Mutating a nanobody against a Limnobacter thioredoxin family protein

The target was a thioredoxin family protein from Limnobacter: MVLTITCLCADWCGLCRDFSSTFQHLAMEHPEHRFVWLDIEDSQIWQDEVDIETFPTLLITDDANNFRFFGPVLPGVKQLNRLLEEAQQAGFRAAPPAELQPFLPRLKAHVEHKAKTLQGNFMVSE

The starting nanobody, numbered sequentially along its chain, was: QVQLQESGGGLVQPGGSLRLSCAASGFISDFGILGWFRQAPGKEREFVAASVPRYDYTNYADSVKGRFTISTDNAKNTVYLQMNSLNSGDTAVYYCAAKKNLAGRITNPSAYKYWGQGTQVTVSS

Backbone model:
């Protein structure tokens, strides 16, 4: 199963800047998945349906565009690898939380657009 | 329902100082972002300053940077705007604002859910 893992963070947040190296390391360990970095200040899709109160926050979707996970995470590689393993299991969060449903189509389309534009930037080897 | 109440506005000479206060009926620690905006007659409401206390971050409009300081006092449940070196361009109604959501632009008034009634600041010789 191919997952798309999107990190929702802000450039002004020191914790987010520190987490970006962990996120990049995780991307290098999992070339089978897509990793996307989204600065939530630059996103025009937020309309207060779902609050982001803590960073980092992850969105995980599968290749059938189902939500697998949406919420704050601890920034450790071990905890994140466990989350990725769980997110691939059948029946794991197969339906999005009810509060995400009105937001889902906009967020999905926005992430897919950003994944096309940022995939090379984030996944490009130097 | 949280209510915000500004105070400390008034008439001041150019080069003078004022401190605005914003008292909240709920806890200001419950908000992710606390801000100040201003509106001059016939103009759009514009960003002045914001604080994100959880992440020790402040942001200022270029026109006030170095002259204005936003701060918070959780014990007094109050947000402050210290305004120094005031000039006629600072004449406006000043609004306290708050939001729980970290998403959205800090400088965009539409991103803020909670507002005070405003306090008038007039800078005249």
């Amino acid at each position: 199963m191919v997952l798309t893992i999107t990190c929702l963070c802000a450039d002004w947040c020191g914790l987010c800047r520190d987490f970006s190296s962990t996120f990049q390391h995780l991307a290098m360990e999992h070339p089978e998945h897509r990793f996307v970095w989204l600065d939530i200040e630059d996103s025009q899709i937020w309309q207060d349906e779902v609050d982001i109160e803590t960073f980092p926050t992850l969105l995980i979707t599968d290749d059938a565009n189902n939500f697998r996970f949406f919420g704050p995470v601890l920034p450790g590689v071990k905890q994140l690898n466990r989350l990725l393993e769980e997110a691939q299991q059948a029946g794991f969060r197969a339906a999005p939380p009810a509060e995400l449903q009105p937001f889902l189509p906009r967020l999905k389309a926005h992430v897919e657009h950003k994944a096309k534009t940022l995939q090379g930037n984030f996944m490009v080897s130097e | 329902q949280v209510q915000l109440q500004e105070s400390g506005g008034g008439l001041v000479q150019p080069g003078g100082s004022l401190r605005l206060s914003c008292a909240a009926s709920g806890f200001i620690s419950d908000f992710g972002i606390l801000g100040w905006f201003r509106q001059a007659p016939g103009k759009e409401r514009e960003f002045v300053a914001a604080s994100v206390p959880r992440y020790d971050y402040t942001n200022y409009a270029d026109s006030v940077k170095g002259r204005f300081t936003i701060s918070t006092d959780n014990a007094k449940n109050t947000v402050y705007l210290q305004m120094n070196s005031l000039n006629s361009g600072d004449t406006a109604v000043y609004y306290c604002a708050a939001k729980k959501n970290l998403a959205g632009r800090i400088t965009n008034p539409s991103a803020y859910k909670y507002w005070g009634q405003g306090t008038q600041v007039t800078v005249s010789s």

However plausible they look, the structures and outcomes described here were all predicted, and none was measured.

The first round made N101S in the nanobody's CDR3, and it scored above the starting design. Asparagine had rested against target D51 and hydrogen bonded to the backbone of target I52. Serine gave up D51 but bonded to the backbones of both V50 and I52, suggesting that a short polar group suited this exposed main chain. The variant became the parent, the design on which further mutations were made.

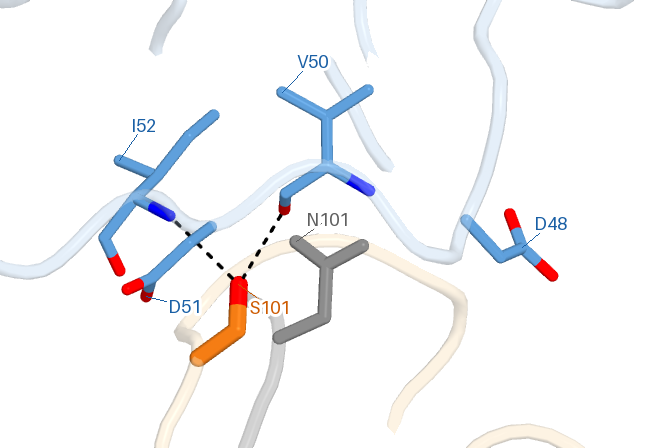
N101S beside target V50, D51 and I52, with the old side chain gray, the new one orange and target residues blue. Dashes in these pictures mark polar contacts in a single prediction; the description keeps to bonds found in a majority of the models.

G32L, in CDR1, scored above the parent and was kept. Glycine had made no lasting contact, whereas leucine lay against target E53. Glutamate has a short hydrocarbon stem beneath its charge, which may have given the leucine a surface to cover.

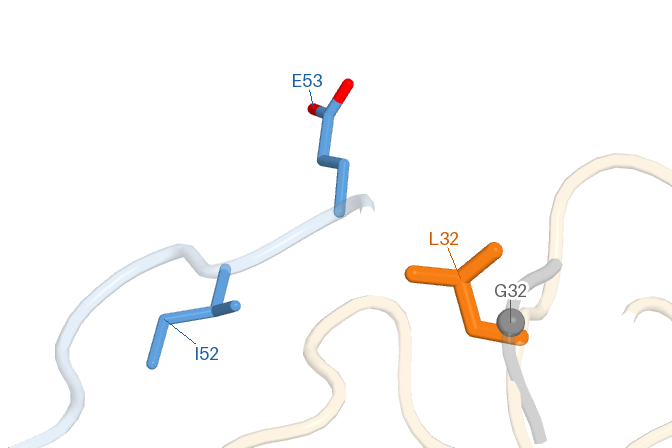
G32L with target I52 and E53.

Round three combined L32I+Y57R, which scored far below the parent. Binder L32 had touched target E53, and Y57 in CDR2 had leaned on target W12. The variant could not be placed reliably on the target, so the loss could not be divided between the mutations.

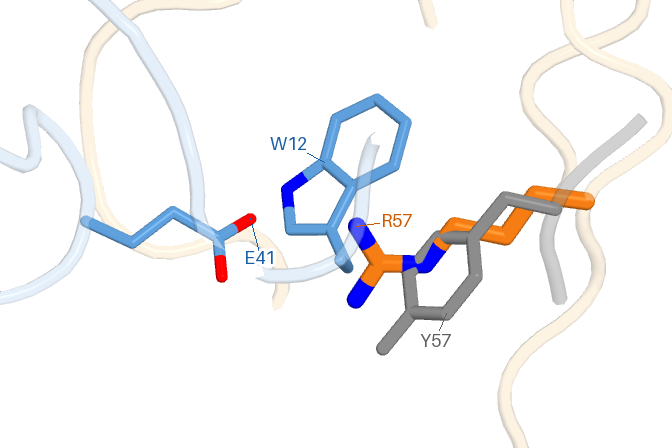
Y57R with target W12 and E41.

With A103L in CDR3, the design scored far below the parent. Alanine had sat against target W46 and I52, and leucine reached I40 and V50 as well, but binder Y55 no longer packed against target F55. The larger side chain probably crowded a snug site, gaining contacts at the expense of the surrounding fit.

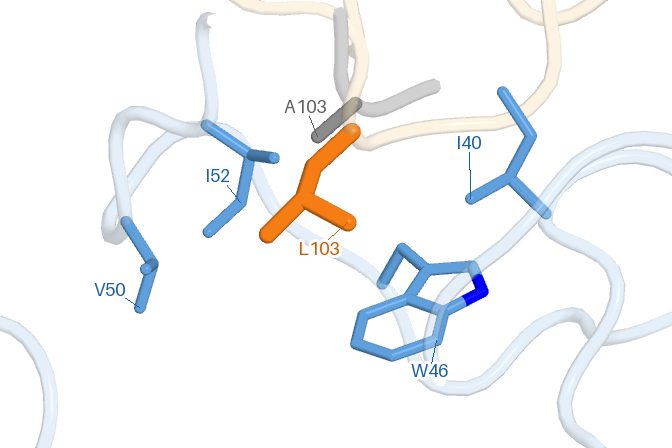
A103L among target I40, W46, V50 and I52.

The next mutation, A111F in CDR3, scored above the parent and was carried forward. Alanine had no steady partner, but phenylalanine reached target W46. Its ring plausibly extended the nonpolar interface at a place with room to spare.

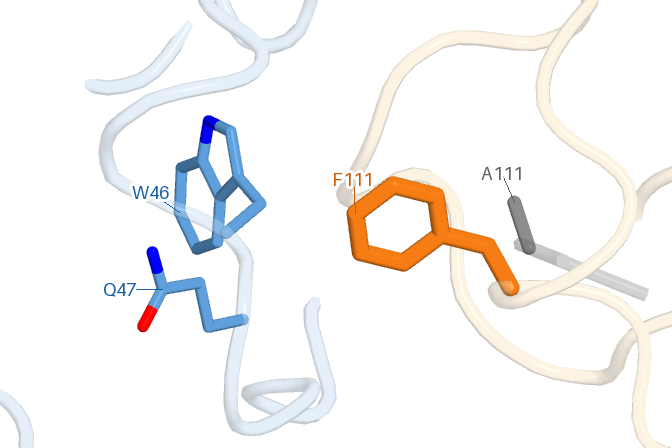
A111F near target W46 and Q47.

Tried alone in round six, Y57R scored below the parent. Arginine kept the tyrosine's contact with target W12 and added a salt bridge to target E41, while binder I106 lost its hold on W12. The ion pair apparently did not repay poorer packing around the tryptophan.

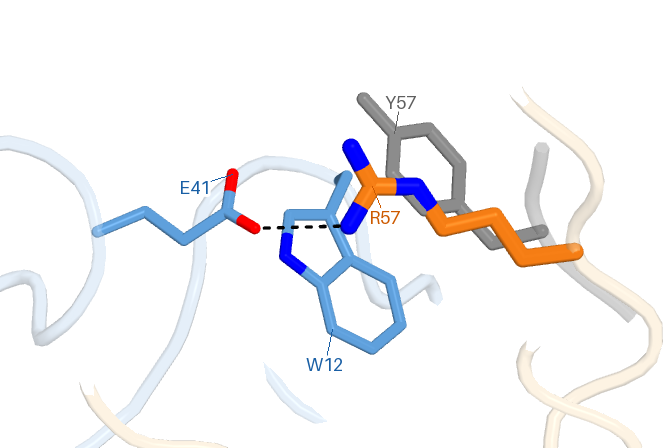
Y57R alongside target W12 and E41.

The CDR3 pair K99R+S101N scored above the parent and replaced it. Lysine had only grazed target E49, and arginine made no steady contact. The restored asparagine kept the serine's bonds to the target backbone at V50 and I52, and both packed against and hydrogen bonded to D51. Binder F111 also reached target D48. Since serine had been preferred in the first round, the better choice at 101 may have depended on its surroundings, but neither mutation could be credited alone.

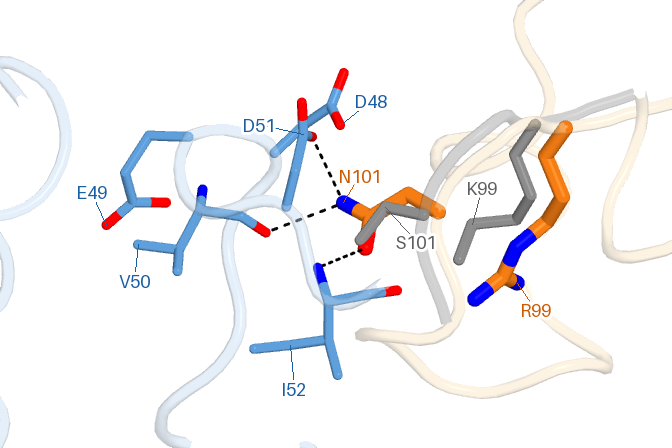
K99R+S101N with the target stretch from D48 to I52.

In round eight, L102D+R105L in CDR3 scored far below the parent, and no dependable complex emerged. Binder L102 had lain across target I52, E53, T54 and F55, while R105 had formed a salt bridge with target E41. Putting a charge on a partly nonpolar patch beside E53 could have been costly, as could removing the ion pair.

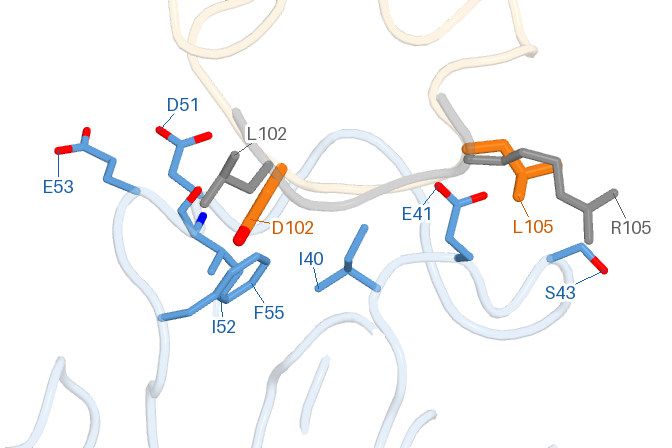
L102D+R105L laid onto the parent's pose, with target E41, I52, E53 and F55.

A103G+F111A scored below the parent. Glycine only brushed target W46, V50 and I52, and alanine at 111 gave up the ring's contacts with target W46 and D48. The backbone hydrogen bond from binder G104 to target I40 also vanished. Both mutations took cover away from W46, a likely shared cause.

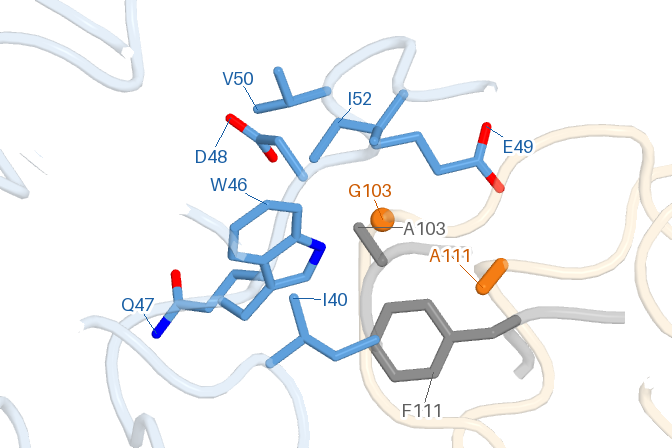
A103G+F111A around target W46, D48 and I52.

Round ten paired CDR2 and CDR3 mutations in Y55T+L102Y, which scored far below the parent. Binder Y55 had packed against target W12, C13 and F55 and bonded to the F55 backbone; threonine instead bonded to the W12 backbone. Tyrosine at 102 reached target W12 but lost the leucine's main-chain bond to target I52. The nanobody shifted on the target, suggesting that a ring at 102 could not stand in for one at 55.

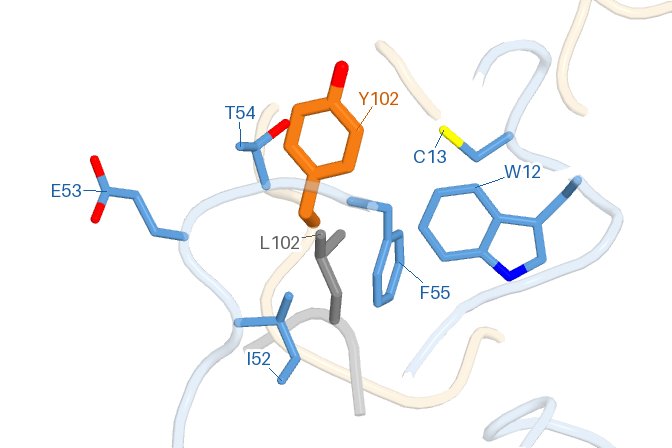
L102Y with target W12, I52, E53, T54 and F55.

The CDR2 combination R54T+Y55G scored far below the parent. Binder R54 had hydrogen bonded to the backbone of target E53, next to the tyrosine's site, and the variant found no convincing position. Loss of the ring was a plausible cause, though its share was not isolated.

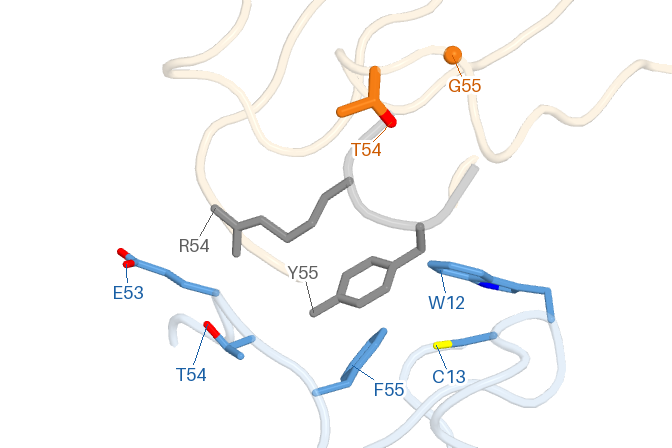
R54T+Y55G laid onto the parent's pose, with target W12, C13, E53 and F55.

On receiving G104T in CDR3, the design scored far below the parent. Glycine had made a main-chain hydrogen bond with target I40, and with threonine the placement of the nanobody became uncertain. A branched side chain may have blocked the close approach or the backbone shape that this bond required.

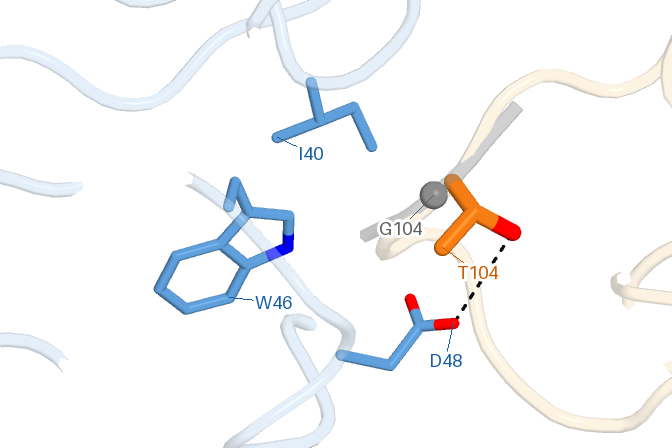
G104T near target I40, W46 and D48.

Round thirteen made Y55R, and it scored far below the parent. Arginine still lay against target W12 and C13 and formed a hydrogen bond to target T54, but it lost both of the tyrosine's interactions with target F55. Binder R54 also let go of the target E53 backbone. A flexible cation seemed a poor substitute for a rigid ring tipped with a hydroxyl.

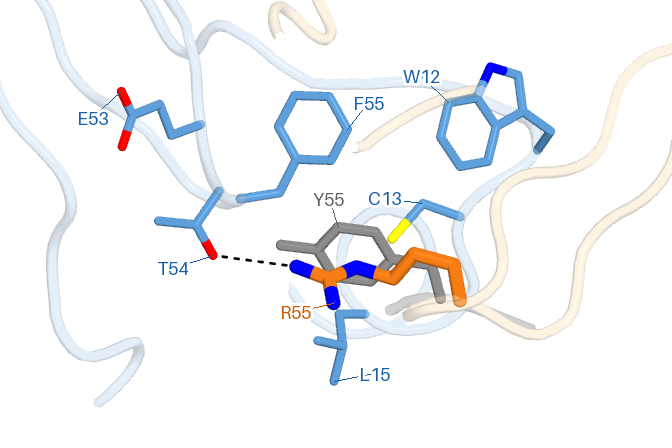
Y55R with target W12, C13, T54 and F55.

Y55P scored far below the parent and yielded no trustworthy arrangement of the two proteins. Proline lacked the tyrosine's reach toward target W12, C13 and F55, and may also have distorted CDR2.

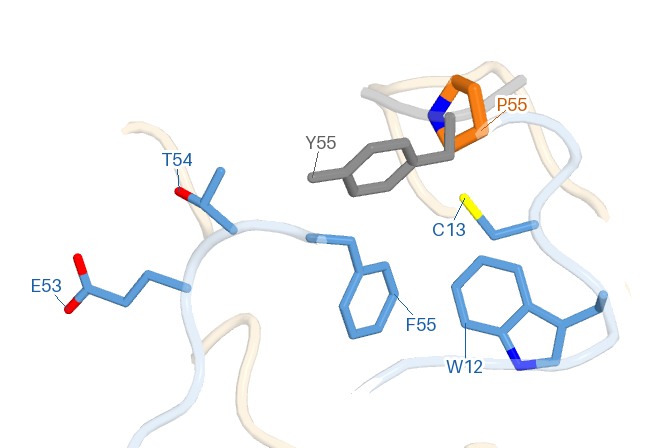
Y55P laid onto the parent's pose, with target W12, C13 and F55.

R105K scored about level with the parent and was not adopted. The arginine's salt bridge to target E41 gave way to glancing contacts with I40 and E41, while binder I106 traded a backbone hydrogen bond to E41 for packing against it. The salt bridge therefore appeared dispensable, at least while a positive charge remained.

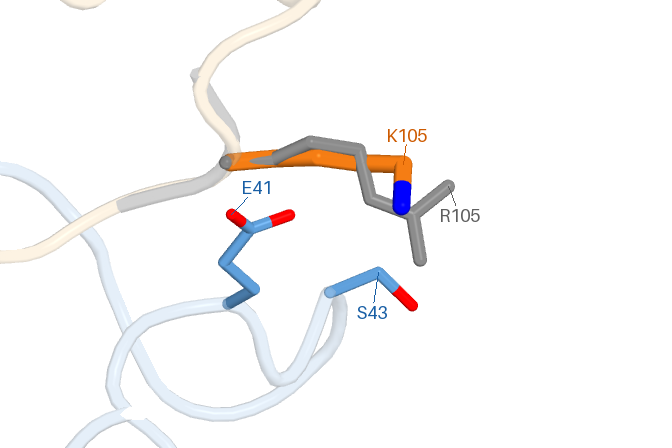
R105K beside target E41 and S43.

In round sixteen, L102A scored far below the parent. Alanine preserved the main-chain bond to target I52 and still touched target F55, but no longer packed against I52, E53 or T54. Binder L32 lost target E53, and binder Y55 lost its hydrogen bond to target F55. The leucine's bulk thus seemed both to fill its own site and to support its neighbors.

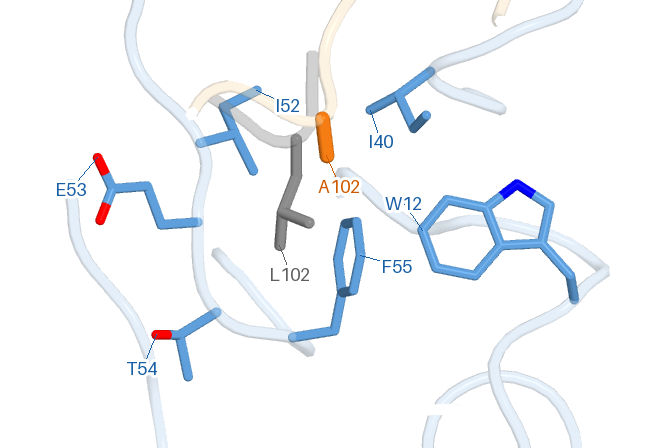
L102A with target I52, E53, T54 and F55.

Made on the current parent, Y57R scored far below it. Arginine touched target W12 as tyrosine had, this time without the salt bridge to target E41 seen in round six. That absence may have deepened the drop, though the contacts did not fully explain its size.

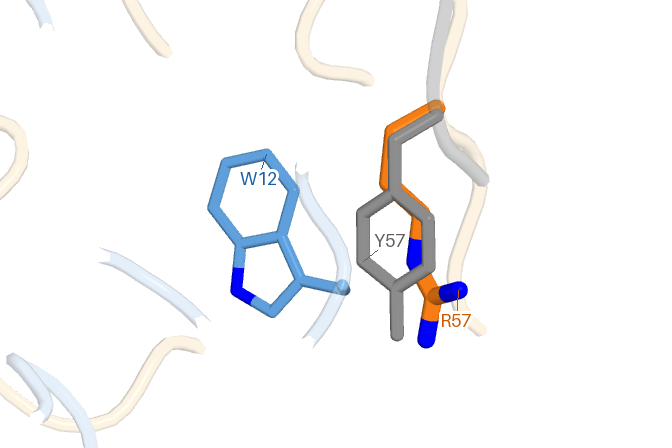
Y57R against target W12.

The best design overall was the parent established in round seven, which scored far above the start. It carried G32L+K99R+A111F, with position 101 back at asparagine: QVQLQESGGGLVQPGGSLRLSCAASGFISDFLILGWFRQAPGKEREFVAASVPRYDYTNYADSVKGRFTISTDNAKNTVYLQMNSLNSGDTAVYYCAARKNLAGRITNPSFYKYWGQGTQVTVSS

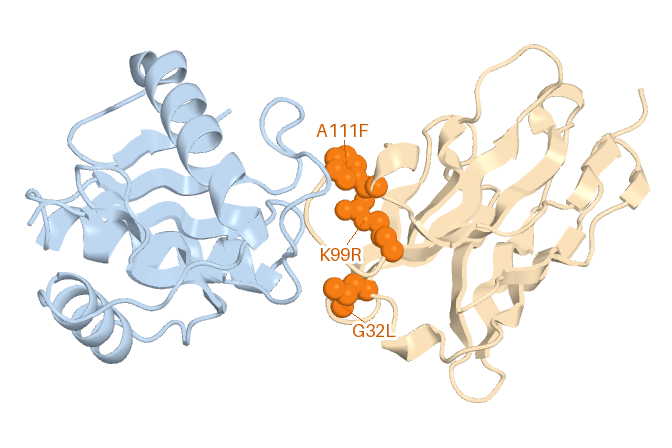
The final complex, with the target pale blue, the nanobody pale orange and the side chains that differ from the start as orange spheres.

Against this target, the predictions favored a binder that covered exposed nonpolar side chains and hydrogen bonded to the loop backbones beside them. Binder Y55 and L102 appeared to carry the interface, the tyrosine spanning target W12, C13 and F55 and the leucine lying along target I52 to F55. Around them, the models preferred tyrosine at 57 against target W12, a small alanine at 103 and glycine at 104, with a short polar residue at 101 to meet the target backbone. Added bulk helped where the binder had made no steady contact, as with leucine at 32 against target E53 and phenylalanine at 111 against target W46, and position 105 accepted either arginine or lysine. The predictions disfavored enlarging 103 or 104, trimming 102, and exchanging the tyrosine at 55 or 57 for arginine, even with acidic target residues close by.